# Fitting a helical minibinder to a PC4 family protein

The chemical problem is to cover a mixed surface. The target, a transcriptional coactivator p15/PC4 family protein from Xanthobacter, presents nonpolar side chains along a helix and neighbouring strands, with charged groups around the margins. An 86-residue minibinder has to match both kinds of chemistry while holding its own fold.

Target sequence: MKPPASVTIAEWPKNGRETLRVQLTEYQGRPIIDLRVWYEGRDGELRPSRSGLTCSTSHVERLADALAEAVARLKGETE

Starting binder: SSSFEEAYDLFVRMVEEMAEEAEREGLEDPAEFLREYLREVRELMREYAGRREARRALLKSFSEDLEMYARAAEVVRRRLRGGGEQ

This is the structural model for those sequences.
């Protein structure tokens, strides 16, 4: 997949070779949000991996709420 | 109370809703990669059922991934709301 024209709105390191990148982009003419792991290629440049998710901007609220809830449930207890 | 199953089911339900909406609009499923990721996590959780250390490591990794995606989604939400007080 060739990355479409996009705007990186946030990124931070996941580990020494990988970076989580948040981008605004388009898919089939719709604005979408892409949250994806990028890795360092042979030439030292970051390249997109297959590890990620996409969401239309209309679903961002539900995505954020669902992820926050899932994290809370996973971390709330160790049982 | 919280557990892998509860967190997993919540996320799957959200992904299913996104897929249904995309299908109704005649679009390709934008959550295909997430669905595949979740399926792999579930398969590994079953494989590791009797291996306590491996299962704990997988749960930790899954939790860390969810936290990173949750923070990323929150940044997007704030940006789309025009930088609200979140």
């Amino acid at each position: 997949m060739k990355p479409p024209a996009s705007v990186t709105i946030a990124e931070w390191p996941k580990n020494g070779r990988e970076t989580l990148r948040v981008q605004l982009t388009e898919y089939q003419g719709r604005p979408i949000i892409d949250l994806r792991v990028w890795y360092e290629g042979r030439d030292g440049e970051l390249r997109p991996s297959r590890s990620g998710l996409t969401c239309s901007t209309s679903h961002v609220e539900r995505l954020a709420d669902a992820l926050a809830e899932a994290v809370a449930r996973l971390k709330g207890e160790t049982e | 109370s919280s557990s892998f199953e509860e967190a997993y089911d919540l996320f799957v339900r959200m992904v299913e809703e996104m897929a249904e909406e995309a299908e109704r609009e005649g679009l390709e499923d934008p959550a295909e990669f997430l669905r595949e990721y979740l399926r792999e996590v579930r398969e590994l959780m079953r494989e590791y059922a009797g291996r306590r250390e491996a299962r704990r490591a997988l749960l930790k990794s899954f939790s860390e991934d969810l936290e990173m995606y949750a923070r990323a989604a929150e940044v997007v939400r704030r940006r789309l709301r025009g930088g609200g007080e979140q």

All structures here are computed, and every gain or loss reflects a prediction rather than a measured affinity. Each step makes replacements in the parent sequence, the best binder so far, and is judged against it. Target residues are marked as such; all others are the binder's.

## Step 1: E25K + E28I

E25, on binder helix 1, forms a salt bridge with target R30, while E28 in helix 2 only brushes target Y27. The result is a large predicted loss, with no reliable placement of the binder. Lysine may repel the arginine, but its effect cannot be separated from that of I28.

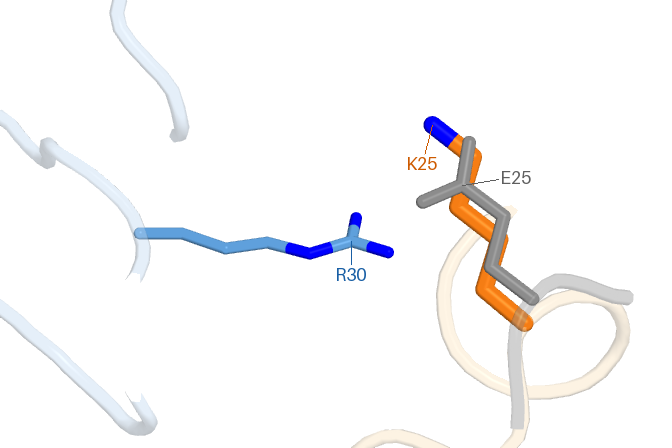
E25K beside target R30, with the old side chain gray, the new one orange and target residues blue. Only one of the repeated predictions is pictured each time, with dashes for its possible hydrogen bonds; only those that persist from model to model count as bonds in the text.

## Step 2: F62L + A70V

In helix 3, F62 rests against target L74 and A70 against target L67. A predicted loss follows, and the docking becomes uncertain. A smaller side chain at 62 or a β-branched one at 70 could disturb the fit between helices.

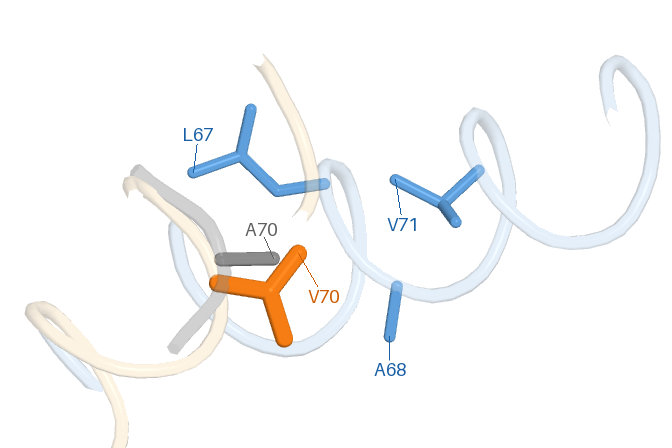
A70V with target L67, A68 and V71.

## Step 3: E6D + Y69V

E6 in helix 1 pairs with target R73, and Y69 in helix 3 lies across target L35, G52 and L67. This pair brings a large predicted loss and no trustworthy complex. Both replacements shorten the side chain, and valine could leave a cavity where the ring sat, though neither is tested alone.

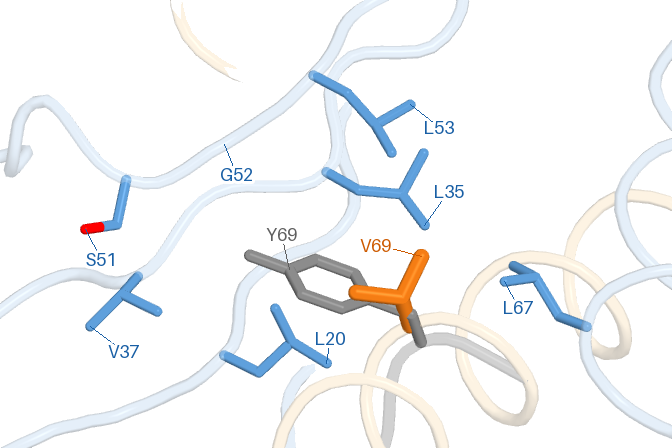
Y69V among target L20, L35, V37, S51, G52, L53 and L67.

## Step 4: S2F

S2, at the binder's N-terminus, grazes target E77. The replacement gives a predicted loss. Phenylalanine likewise only grazes that glutamate, so the ring probably stays exposed. Contacts actually appear elsewhere, including L10 with target A70, and the contacts do not explain the decline.

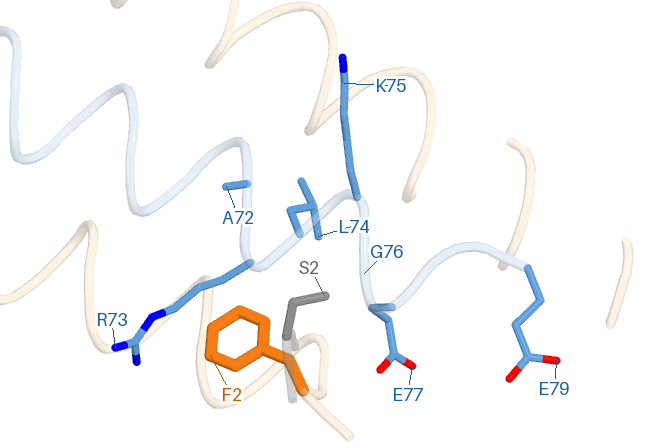
S2F near target R73, L74 and E77.

## Step 5: V76A

V76 in helix 3 contacts target I33 on a strand and target V60 on the helix. The outcome is a large predicted gain, and the variant becomes the parent sequence.

Alanine keeps target I33 and gives up target V60. Along the same binder helix, M68 now reaches target V37 and V75 reaches target W12, although F62 leaves target L74. Alanine is small and favors helices, so a likely reading is that helix 3 settles more comfortably against the strands.

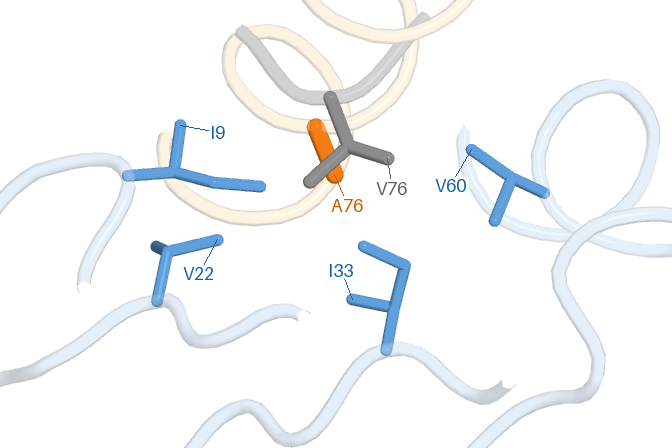
V76A among target I9, V22, I33 and V60.

## Step 6: S3P + L10I

In helix 1, S3 touches target L74, and L10 lies against target E69, A70 and R73. Together they yield a predicted gain, and both enter the parent sequence.

P3 makes only glancing contact with target R73 and L74. I10 trades target R73 for A66, and F62 returns to target L74. Proline may suit the start of the helix, or isoleucine may fit the target's shallow alanine patch; the credit cannot be divided.

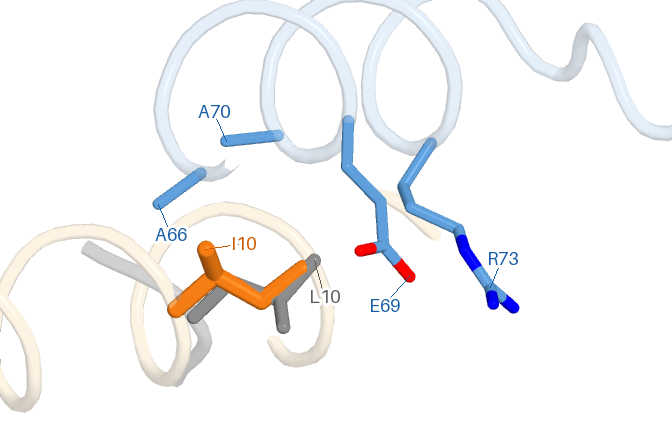
L10I with target A66, E69, A70 and R73.

## Step 7: A70I + R71M

A70 faces target L67, and its neighbour R71 lies along target W12. The predicted loss is large, leaving no dependable binding geometry. As in step 2, a β-branched residue at 70 accompanies a loss, which suggests a poor fit, but each case includes another replacement.

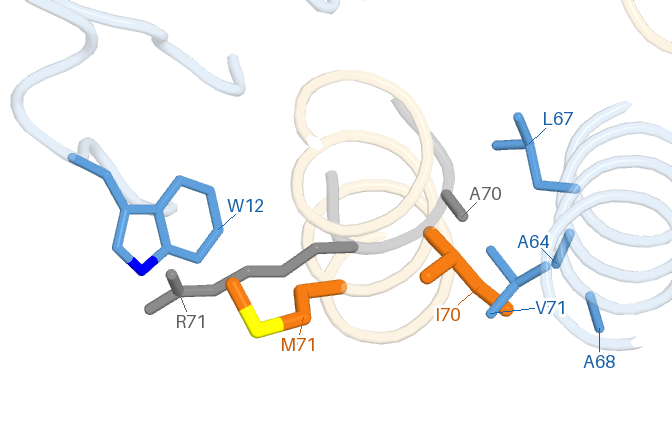
A70I + R71M with target W12, A64, L67, A68 and V71.

## Step 8: M14Y + R77Q

M14 in helix 1 covers target L63 and A66. R77 in helix 3 touches target A64 and forms salt bridges with target E61 and D65. The prediction is essentially unchanged, so the parent sequence stays.

Y14 retains only target A66, while Q77 touches target V60 and E61 without salt bridges. Those ion pairs may be worth little at an exposed edge, or new contacts, such as F11 with target L53, may compensate.

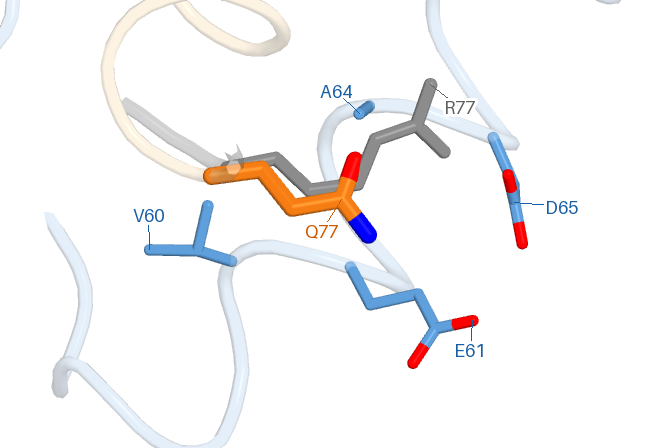
R77Q with target V60, E61, A64 and D65.

## Step 9: E25D + E67N

In the current parent sequence, E25 merely skims target R30, and E67 in helix 3 leans on target V71. Neither a predicted gain nor a loss emerges, and the pair is not kept.

D25 makes a salt bridge and a backbone hydrogen bond with target R30, and N67 still meets target V71. Meanwhile F33 and F62 lose contacts. An added peripheral ion pair is apparently no guarantee of improvement.

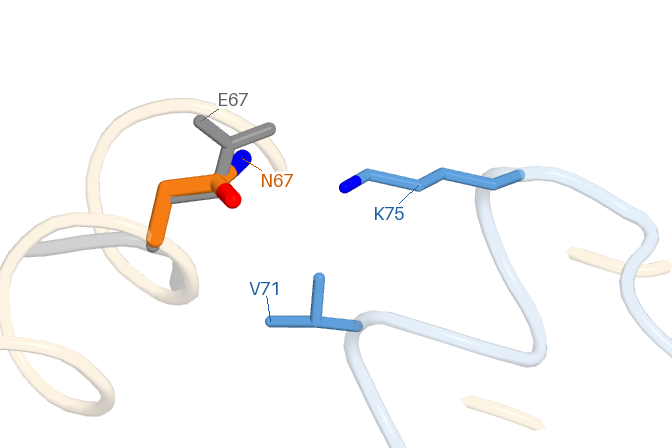
E67N beside target V71 and K75.

## Step 10: M14D

M14 offers a flexible, nonpolar side chain to target L63 and A66. Replacing it causes a large predicted loss.

D14 keeps target A66 but sits close to the like charge of target E69, and I10 slips off target A66 and A70. Tyrosine also gave up target L63 and was tolerated in step 8, so the likelier problem is a carboxylate on a nonpolar patch beside another acid.

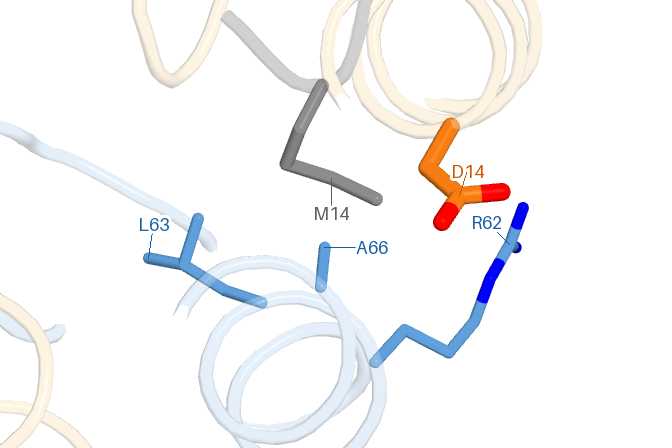
M14D with target R62, L63 and A66.

## Step 11: L66P + E74I

In helix 3, L66 nestles among target A70, V71 and L74, whereas E74 hardly reaches target A64. A large predicted loss results, and the binder has no well-defined position. Proline is the stronger suspect: within a helix it removes a backbone hydrogen bond, and here it also replaces a well-engaged leucine.

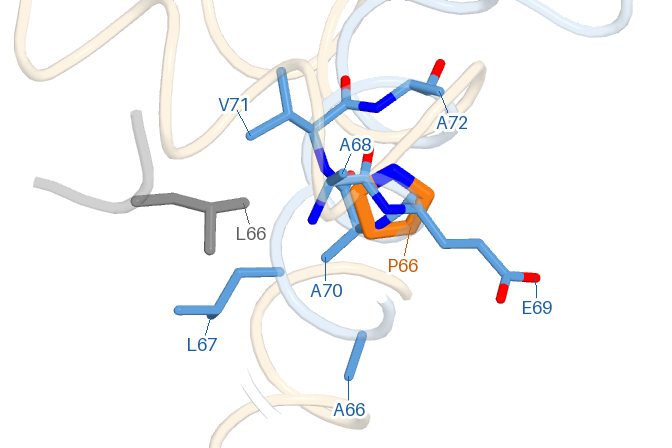
L66P, with the variant laid onto the earlier design's pose, beside target L67, A70 and V71.

## Step 12: R71F

R71 lies against the indole of target W12. The prediction holds level, and the parent sequence is retained. F71 contacts the same tryptophan, suggesting that either an arginine or an aromatic ring can cover it. The positive charge seems dispensable, which points tentatively to A70I in step 7.

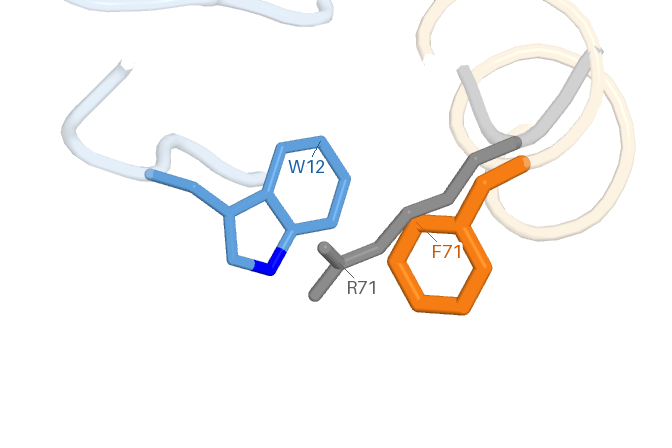
R71F against target W12.

## Step 13: F62Y

F62 meets target L74 near the end of the target helix. Adding a hydroxyl produces a large predicted loss.

Y62 has no persistent target contact, and L66 separates from target V71. Other variants lose the contact at 62 harmlessly, so that alone is an insufficient explanation. The hydroxyl may instead disturb nonpolar packing around the ring.

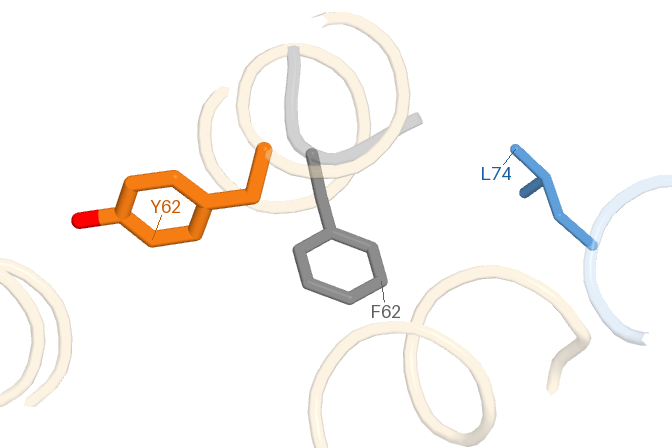
F62Y near target L74.

## Step 14: P30D + A70L

P30 in helix 2 touches target T54, and A70 touches target L67. The predicted result is a tie, and neither replacement is carried forward.

The binder shifts its pose. D30 hydrogen-bonds to target S56 and H59, and L70 spreads over target L67, A68 and V71, while I10 and M14 lose contacts on the target helix. Position 70 can therefore take a larger residue in this setting, so the earlier losses may reflect β-branching or the accompanying replacements more than bulk.

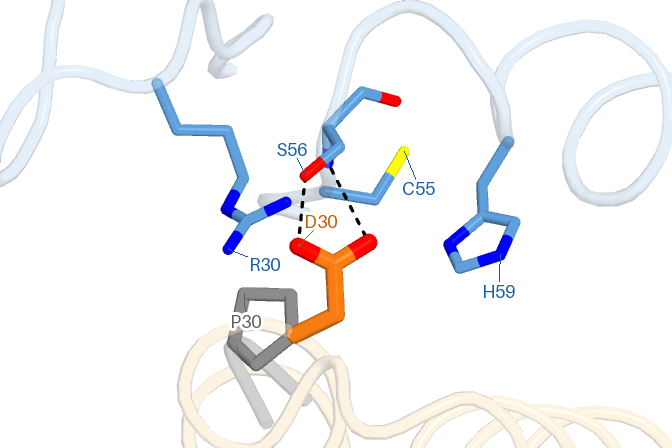
P30D with target R30, C55, S56 and H59, with the old binder laid onto the new pose.

## Step 15: P3L + L80D

P3 lightly touches target R73 and L74. L80, late in helix 3, sits among target I33, T57 and V60. The variant shows a large predicted loss.

L3 reaches target E77, but D80 keeps only a faint contact with target T57. Putting a charge in place of a leucine on this largely hydrophobic patch is the likelier cause, though it is not isolated.

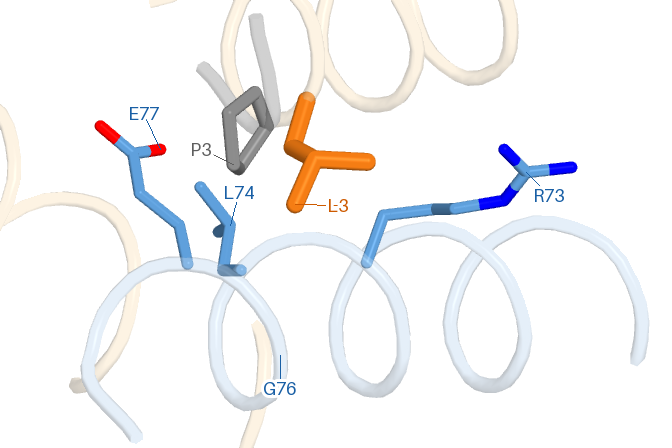
P3L near target R73, L74, G76 and E77.

## Step 16: A7L

A7 in helix 1 fits against target A70 and L74. Leucine here leads to a large predicted loss.

L7 touches the same residues, while E6 loses contact with target R73 and F62 with target L74. The larger side chain probably props the helices apart without finding any new partner.

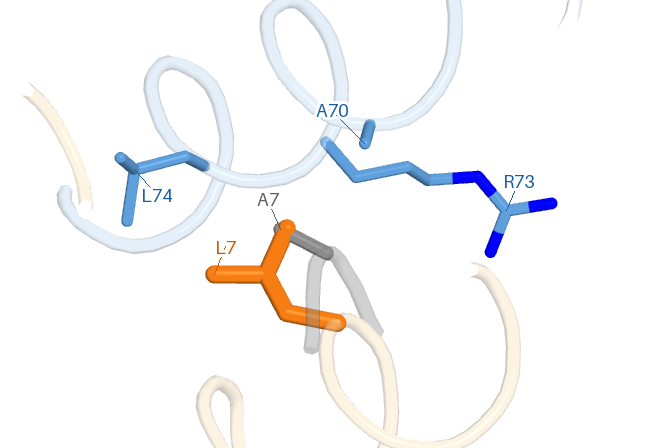
A7L with target A70, R73 and L74.

## Step 17: L34N + Y69F

L34 in helix 2 contacts target L53. Y69 lies against target L35, G52 and L53 and hydrogen-bonds to the backbone of target G52. The pair delivers a predicted gain and joins the parent sequence.

N34 hydrogen-bonds to target T54, including its backbone, and V15 now touches target L53. F69 preserves the ring's packing without the hydroxyl. An amide suits a strand's exposed polar groups, and phenylalanine suits a nonpolar pocket, so either could account for the gain.

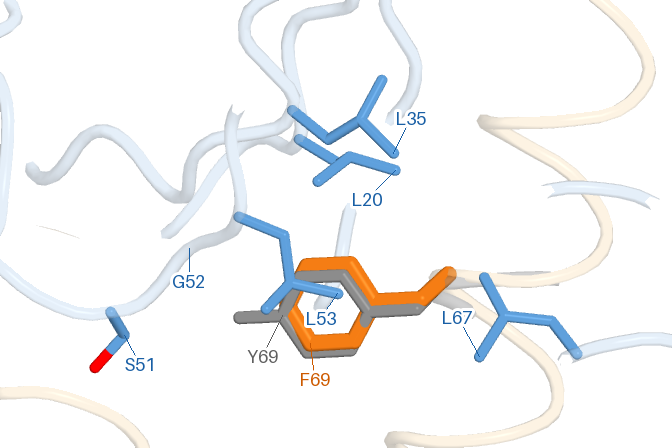
Y69F among target L20, L35, S51, G52, L53 and L67.

## Step 18: V75L + R79F

In helix 3, V75 contacts target W12 and R79 contacts target I9. No appreciable predicted change follows, so the parent sequence stands. L75 and F79 keep the same partners, while A72 loses target W12. The extra hydrophobic bulk seems to find little more to cover.

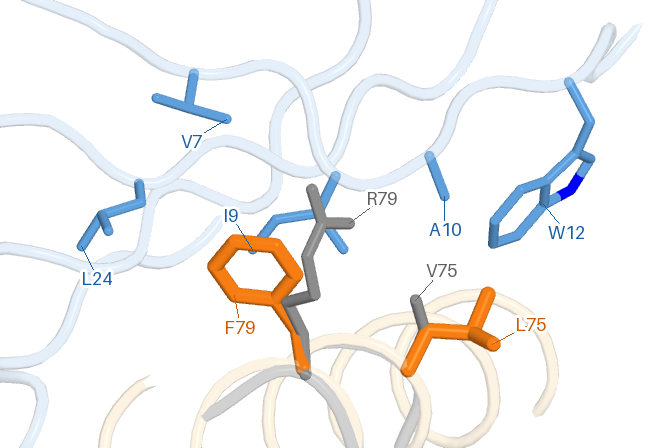
V75L + R79F with target V7, I9, A10, W12 and L24.

## Step 19: P3A + R77L

P3 skims target R73 and L74, and R77 bridges target E61 and D65. The prediction stays about even, and the pair is set aside.

A3 is as peripheral as proline, and L77 touches target V60 and E61. As in step 8, the salt bridges at 77 vanish without a net penalty, suggesting that they are optional.

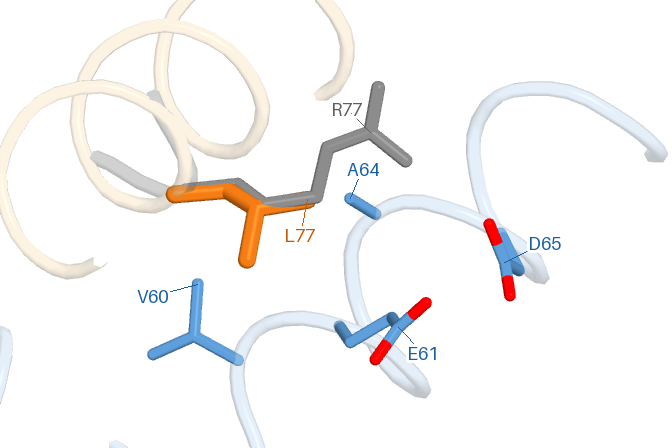
R77L with target V60, E61, A64 and D65.

## The resulting design

The best design comes from step 17 and carries S3P + L10I + L34N + Y69F + V76A. It shows a large predicted gain over the start, with a confidently modelled interface.

Final binder: SSPFEEAYDIFVRMVEEMAEEAEREGLEDPAEFNREYLREVRELMREYAGRREARRALLKSFSEDLEMFARAAEVARRRLRGGGEQ

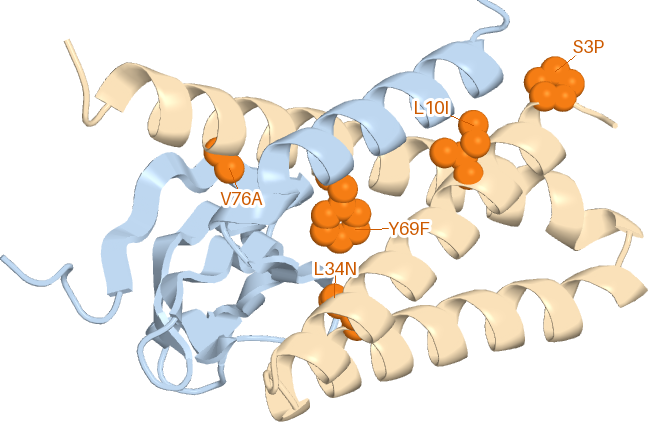
The final complex, with the target pale blue, the binder pale orange and side chains that differ from the start as orange spheres.

## What this target wants from a binder

The predictions favor close nonpolar packing by binder helices 1 and 3. I10, F11, M14, M18 and L66 cover the target helix, while M68, F69 and A72 meet the strands, and L80 spans target I33 and V60. Small side chains are preferred at 7, facing target A70 and L74, and at 76, facing target I33. The evidence comes from paired replacements, but it supports an aromatic ring at 69, a leucine at 80 and an amide at 34 for target T54.

Around the rim, E6, E17, E21, D65 and R81 complement target charges in the model. Positions 71, 75, 77 and 79 accept other side chains with little predicted change.

The predictions argue against an acid at 14, leucine at 7, tyrosine in place of F62 and phenylalanine at 2. With less certainty, they also disfavor an acid at 80, proline at 66, valine at 69, β-branching at 70 and lysine at 25, opposite target R30.